Interviewer: What surface does the binder cover?

Designer: A mostly helical face, mixing charged side chains with hydrophobic patches, on a MarR family winged helix-turn-helix transcriptional regulator from Paraburkholderia. Every structure, gain, loss and neutral effect here is a computational estimate, not a measurement.

Interviewer: The target sequence, possibly one domain of the protein, is: MTTDLEQRFGFLIADVGRLCGKRYDDLAKASVDLTRAQARIIAYLAHYGDMNQVSLAQRLEVAPISAGRLLERLEEKGWVARAANPNDRRELQVSLTPKAEAVLTAARRVGDEVQAEALAGFTPEEAEQFSQMLQRVRANLGPLVER

The starting minibinder, our first working design, is: SSVPEEQFELLEMVIRNRVDPDMPIRRDGNSLIATANRSDYEEALILADRNAVIRKLTLLSEEGDRYVVRIEPASLEEADLAIQKHGLPGLLYG

Predicted structure:
């Protein structure tokens, strides 16, 4: 078992992440019908490009069937498309549609608003330092989790 | 078989720490019944895949932005293995 200090670190990381997500939902609801999970999927596809559903599930750290359930709503809204991969007919290729452009723009703006609220009172130097420290934590943990 | 009180307490603690501390949750036999908005429901789906203390999540109803789900706890054996593998802080906080 970890020490009390490590529990407090883990609690803070999880709680801050949850609070950012909750704030995202509140702000997105006011401007676009988008949840934080949907925004994460759209952002992954925009950043990494088209990918098969298994690869997307791996990035989401969920089973492929669960990724499919999450994608059903996005497909219903016309923001993503799924097609059989002609080179491997058991794989579904997932891509953004042209309709996703406005939603991606809105998702990015909401994310910027959450960041501005979360970092309120930080100087530009403090904000940059905080980002660098978080990146160092990710670099320490990433290889251990087998990314 | 019946689910020990400790398993319900662990399950509820995991949900409240990982999804929403104020989520309405009640017991129903060997399960928990939770009420969530769509975003919390989606996070609960993700949590159920990642966290071994949840055996199954079933959507009972969806009316607008109100989702009612049944959450079945893992067996005592499965929960013990998860604690050995991830530690209690890992299950609660990630």
């Amino acid at each position: 078992m970890t020490t009390d200090l490590e529990q407090r670190f883990g609690f803070l990381i999880a709680d801050v992440g949850r609070l950012c997500g909750k704030r995202y939902d509140d702000l997105a609801k006011a401007s676009v019908d988008l949840t934080r999970a949907q925004a994460r999927i759209i952002a992954y596809l925009a950043h990494y490009g088209d990918m098969n559903q298994v690869s997307l599930a791996q990035r989401l750290e969920v089973a492929p069937i669960s990724a499919g359930r999450l994608l059903e709503r996005l497909e219903e809204k016309g923001w993503v498309a799924r097609a059989a991969n002609p080179n491997d007919r058991r794989e579904l290729q997932v891509s953004l549609t042209p309709k996703a452009e406005a939603v991606l723009t809105a998702a990015r703006r909401v994310g910027d608003e959450v960041q501005a609220e979360a970092l309120a009172g930080f100087t530009p130097e403090e904000a940059e330092q905080f980002s660098q420290m978080l990146q160092r934590v990710r670099a320490n943990l990433g290889p251990l989790v087998e990314r | 078989s019946s689910v020990p009180e400790e398993q319900f307490e662990l399950l509820e603690m995991v949900i409240r720490n990982r999804v929403d501390p104020d989520m309405p949750i009640r017991r129903d036999g060997n399960s928990l019944i939770a009420t969530a908005n769509r975003s919390d429901y989606e996070e609960a789906l993700i949590l159920a895949d990642r966290n071994a203390v949840i055996r199954k999540l079933t959507l009972l109803s969806e009316e607008g932005d109100r989702y009612v789900v049944r959450i079945e706890p893992a067996s005592l054996e499965e929960a013990d293995l998860a604690i050995q593998k991830h530690g209690l802080p890992g299950l609660l906080y990630g």

Is editing the binder's Arg38 to Trp likely to strengthen binding?

Designer: No, it probably weakens it greatly. Arg38, in the binder's second helix, rests against target Thr35, near the similarly charged Arg73. Tryptophan removes that charge, but this candidate has no reliable placement on the target, perhaps because the ring is too bulky.

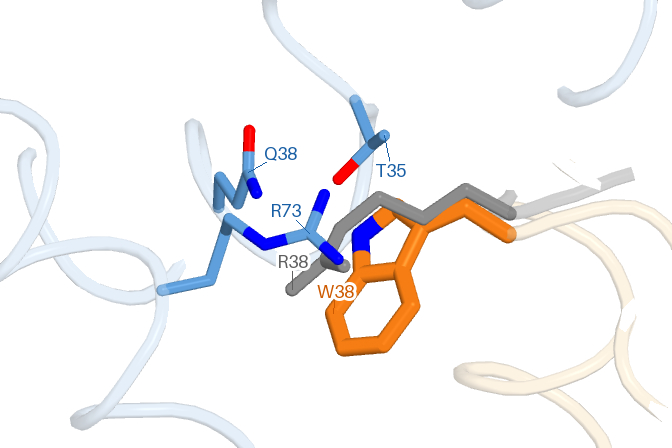
Arg38 to Trp beside target Thr35, Gln38 and Arg73, with the old side chain gray, the new one orange and target residues blue. Throughout, dashed lines are the polar contacts of just the one model drawn; only those that persist from model to model count as bonds in the text.

Interviewer: Quick check on Asp40 to Tyr: predicted gain, loss, or wash?

Designer: A large loss. Asp40, on the same helix, forms a salt bridge with target Lys22, though it also sits near target Asp25. Neutral tyrosine cannot keep that bridge, and no convincing complex emerges.

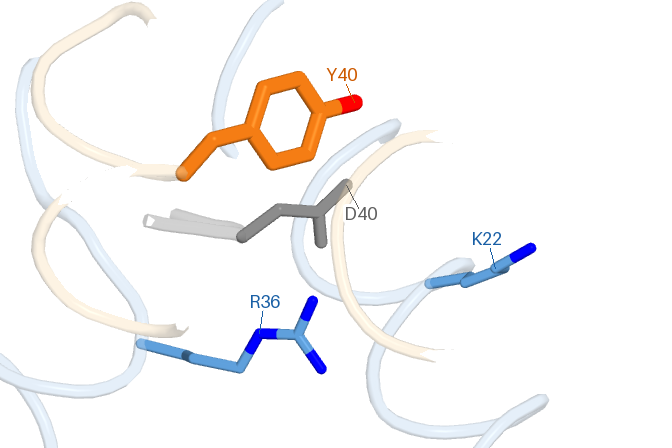
Asp40 to Tyr near target Lys22 and Arg36.

Interviewer: Describe the change in predicted affinity from Glu43 to Asp with Arg50 to His.

Designer: It falls sharply, and the binder's position becomes uncertain. On the second helix, Glu43 pairs with target Arg36, while Arg50 pairs with target Glu61 and hydrogen-bonds to the backbone there and at Leu60. Both replacements are shorter, but this candidate can't separate their effects.

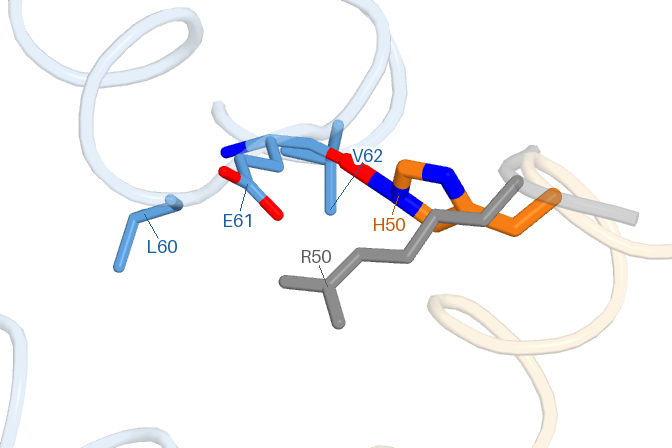
Arg50 to His beside target Leu60, Glu61 and Val62.

Interviewer: Is Glu43 to Met predicted to harm or help the complex?

Designer: Harm it badly, leaving no dependable pose. Methionine could lie along target Arg36 as glutamate does, but cannot form the salt bridge, so packing alone seems insufficient.

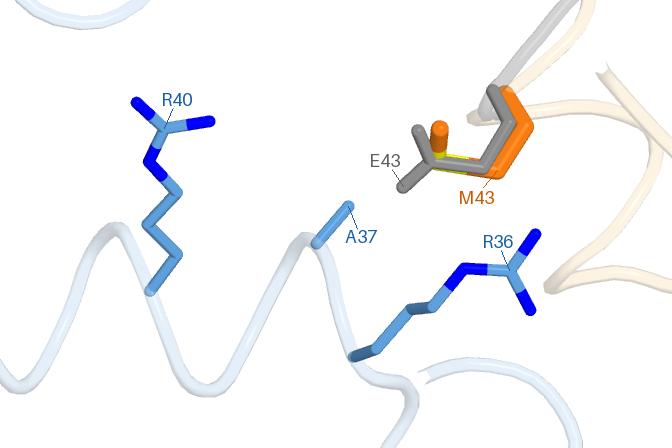
Glu43 to Met beside target Arg36, Ala37 and Arg40.

Interviewer: Is Asp20 to Asn with Glu42 to Ile likely to strengthen binding?

Designer: No, it probably weakens it severely, and the fit becomes unclear. Asp20, in a binder loop, pairs with target Lys22. Glu42, on the second helix, hydrogen-bonds to target Thr35 and Gln38 and lies against Ala37 and Leu70. Asparagine gives up the charge and isoleucine the hydrogen bonds; either could matter.

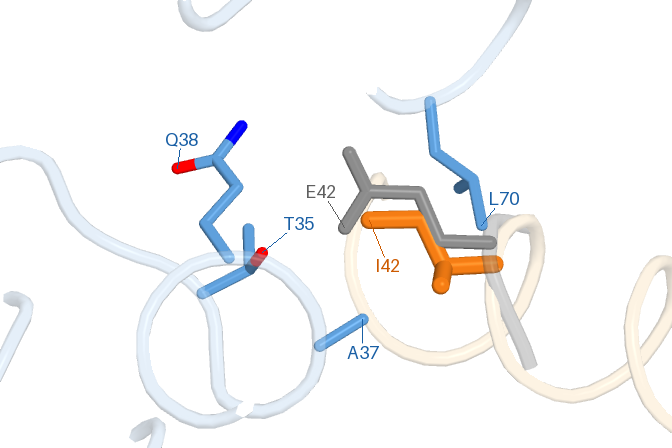
Glu42 to Ile, overlaid on the earlier pose, with target Thr35, Ala37, Gln38 and Leu70.

Interviewer: Arg38 to Asn: predicted gain, loss, or wash?

Designer: A loss. Where arginine rests on target Thr35, the shorter asparagine only grazes Thr35 and Gln38. Removing the positive charge near target Arg73 apparently isn't enough.

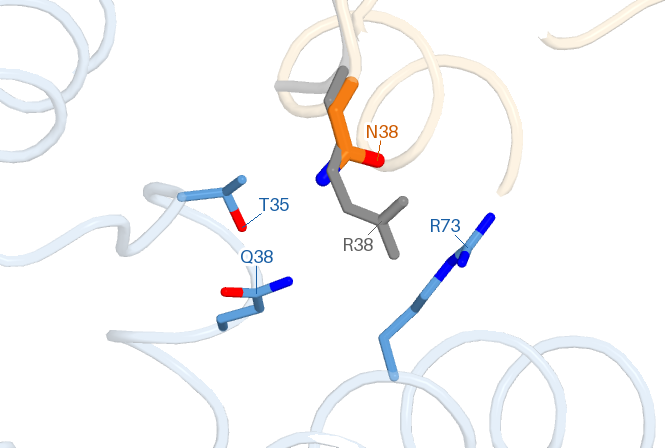
Arg38 to Asn near target Thr35, Gln38 and Arg73.

Interviewer: How does predicted affinity change with Glu42 to Lys?

Designer: It falls steeply, with no credible docking. Glutamate can accept hydrogen bonds from target Thr35 and Gln38, whereas lysine's amine only donates, which may explain the mismatch.

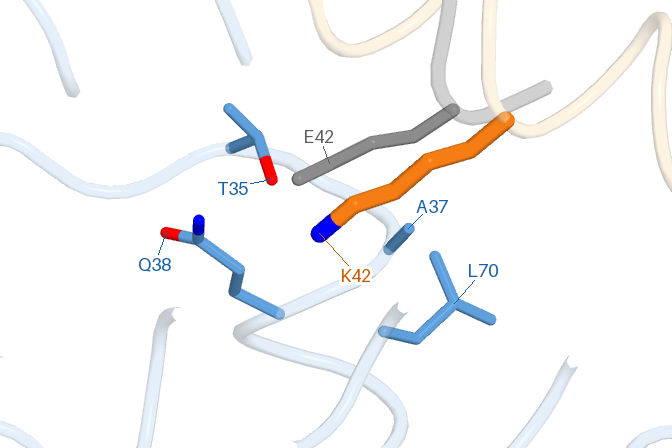
Glu42 to Lys, overlaid on the earlier pose, with target Thr35, Ala37, Gln38 and Leu70.

Interviewer: Is Glu43 to Lys with Leu88 to Glu harmful or helpful in the model?

Designer: Very harmful, and the binder finds no clear seat. Lysine would face target Arg36 with like charge in place of a salt bridge. Leu88, in the fourth helix, has no lasting target contact, but changing it could disturb the binder's fold, so the blame may be shared.

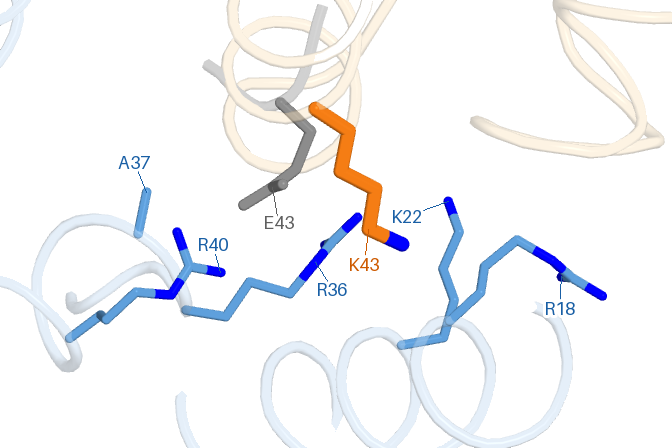
Glu43 to Lys with target Arg18, Lys22, Arg36, Ala37 and Arg40.

Interviewer: Is Arg50 to Asn with Tyr93 to His likely to strengthen binding?

Designer: No, it probably weakens it. Asn50 keeps its packing and backbone hydrogen bond with target Glu61, but loses the salt bridge and the bond to Leu60. Tyr93, in the fourth helix, covers target Gly10, Phe11 and Ala14, which the smaller histidine merely brushes. Both edits thin the interface.

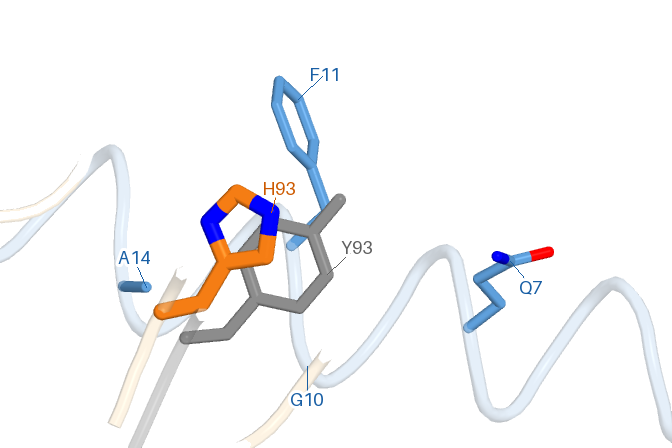
Tyr93 to His beside target Gln7, Gly10, Phe11 and Ala14.

Interviewer: Glu43 to Asp alone: predicted gain, loss, or wash?

Designer: A loss, again without a trustworthy pose, though milder than when paired with His50. Aspartate keeps the charge but is one carbon shorter, so reaching target Arg36 seems to take glutamate's length too.

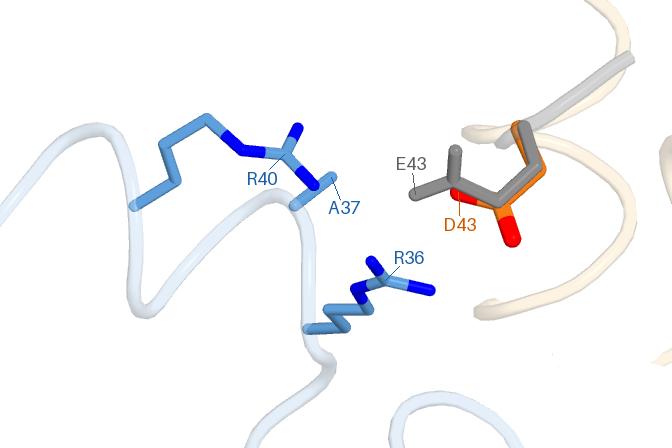
Glu43 to Asp beside target Arg36, Ala37 and Arg40.

Interviewer: Describe the change in predicted affinity from Asp20 to Pro.

Designer: It drops a long way, and the arrangement is unresolved. Proline cannot form the salt bridge with target Lys22 and may also distort the loop.

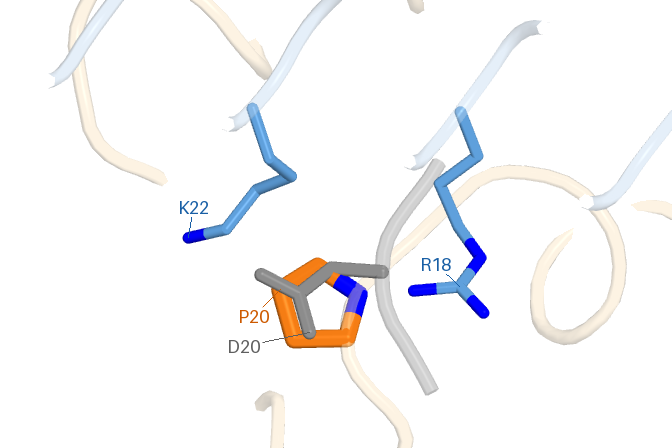
Asp20 to Pro near target Arg18 and Lys22.

Interviewer: Is Pro21 to Arg expected to harm or help the complex?

Designer: Help, and it enters the working design. The loop's proline leans on target Arg18. Arginine reaches target Asp15 for a salt bridge, plausibly outweighing the repulsion from that Arg18. Binder Asn17 also gains packing on target Phe11, which Tyr93 leaves, and a backbone hydrogen bond to target Arg18.

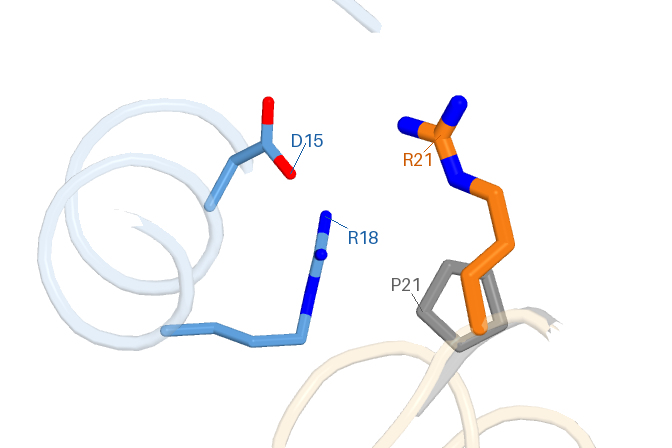
Pro21 to Arg beside target Asp15 and Arg18.

Interviewer: Are the binder edits Arg18 to His and Arg38 to Glu together likely to strengthen binding?

Designer: Yes, likely, and both carry forward. In the first helix, His18 settles against target Ala14, which arginine scarcely reaches. Glu38 replaces repulsion from target Arg73 with salt bridges to Arg73 and Lys77, hydrogen-bonds to Gln38 and rests on Thr35. Binder Arg50 loses its bridge to target Glu61. Complementary charge at 38 would explain why tryptophan and asparagine fall short, but neither new edit is tested alone.

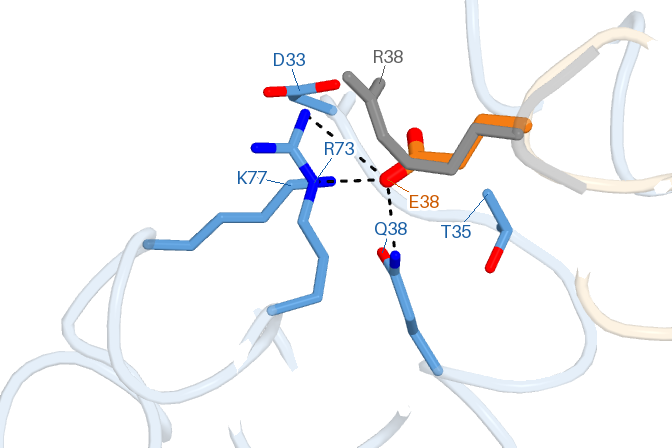
Arg38 to Glu with target Asp33, Thr35, Gln38, Arg73 and Lys77.

Interviewer: Glu12 to Gln with Arg21 to Phe: predicted gain, loss, or wash?

Designer: A loss. Neither new side chain holds a target contact. Glu12, in the first helix, has none either, and Arg21 by now only skims target Glu6 and Arg18. Elsewhere, binder Asp20 switches from target Lys22 to Arg18, and Tyr41 gains a hydrogen bond to target Arg69, while Leu45 leaves target Arg69 and Leu70. The cost may be indirect.

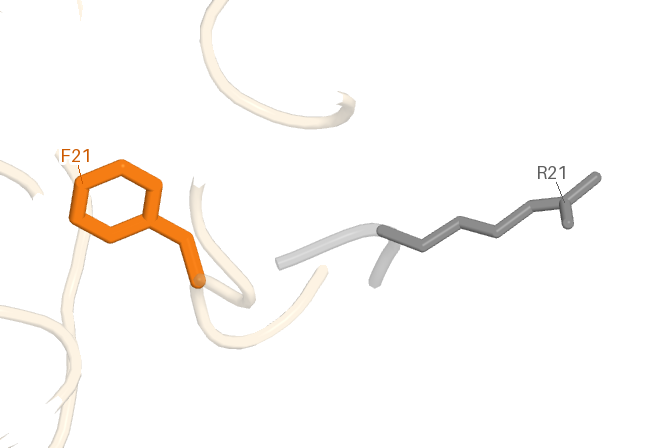
Arg21 to Phe, with the old binder overlaid on the new pose and no target residue close enough to draw.

Interviewer: How does predicted affinity change with Val53 to Ser?

Designer: It rises, and Ser53 joins the working design. Neither side chain at this loop position steadily touches the target, and binder Asp20 loses some packing on target Lys22. The contacts don't explain the gain.

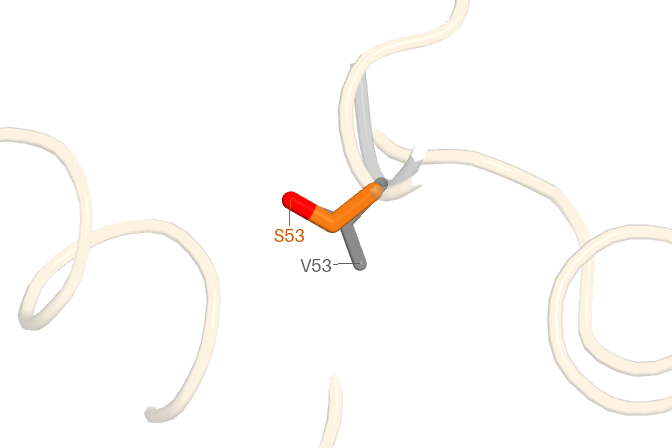
Val53 to Ser, with no target residue close enough to draw.

Interviewer: Is Leu92 to Phe harmful or helpful in the model?

Designer: Neither; it is roughly neutral, so Leu92 stays. This fourth-helix leucine has no persistent target contact, and phenylalanine just grazes target Leu5. A new backbone hydrogen bond from binder Gly94 to target Arg8 brings no evident benefit.

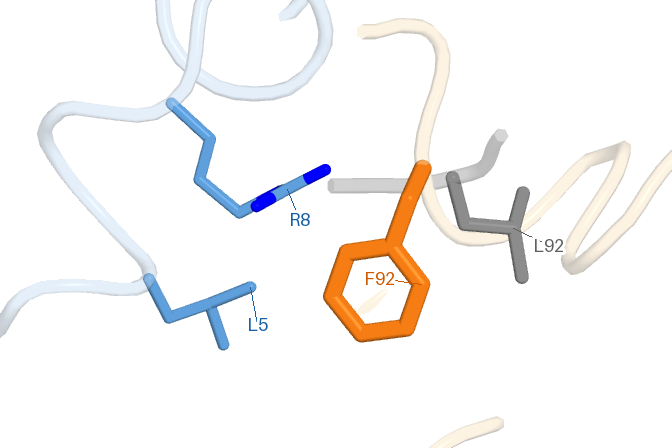
Leu92 to Phe near target Leu5 and Arg8.

Interviewer: Which design comes out best?

Designer: The one carrying His18, Arg21, Glu38 and Ser53, predicted to bind far better than the start, with a confidently modelled interface: SSVPEEQFELLEMVIRNHVDRDMPIRRDGNSLIATANESDYEEALILADRNASIRKLTLLSEEGDRYVVRIEPASLEEADLAIQKHGLPGLLYG

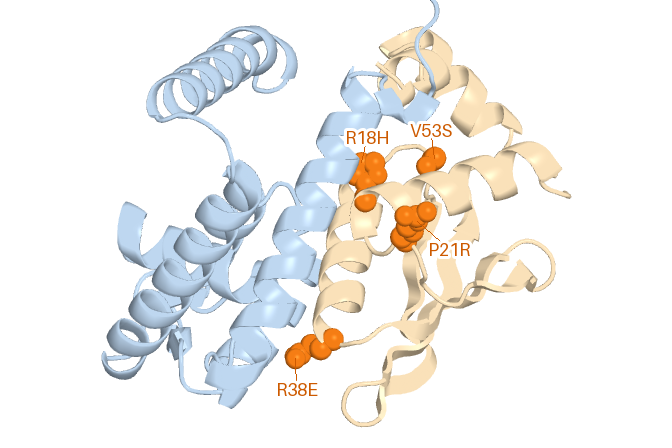
The final complex, with the target pale blue, the binder pale orange and side chains that differ from the start as orange spheres.

Interviewer: So what does this target want from a binder?

Designer: The predictions favor acidic side chains facing its positive charges: Glu38 toward target Arg73 and Lys77, Glu43 toward Arg36, Asp20 toward Lys22, and Asp40 toward both Lys22 and Arg36. They also favor keeping Glu42 for hydrogen bonds to target Thr35 and Gln38.

Further along that helix, hydrophobic Leu45 and Ile46 cover target Ser66, Arg69, Val62 and Leu70, and Asp49 hydrogen-bonds to target Ala63 and Ser66, though none of these binder positions is varied. Arg50, Tyr93 and His18 look worth keeping, on evidence from paired edits only. Arg21 and Ser53 are favored without lasting contacts.

The predictions argue against bulk or a short neutral side chain at 38, lysine at 42, proline at 20, tyrosine at 40, and shortening, neutralizing or reversing the acid at 43.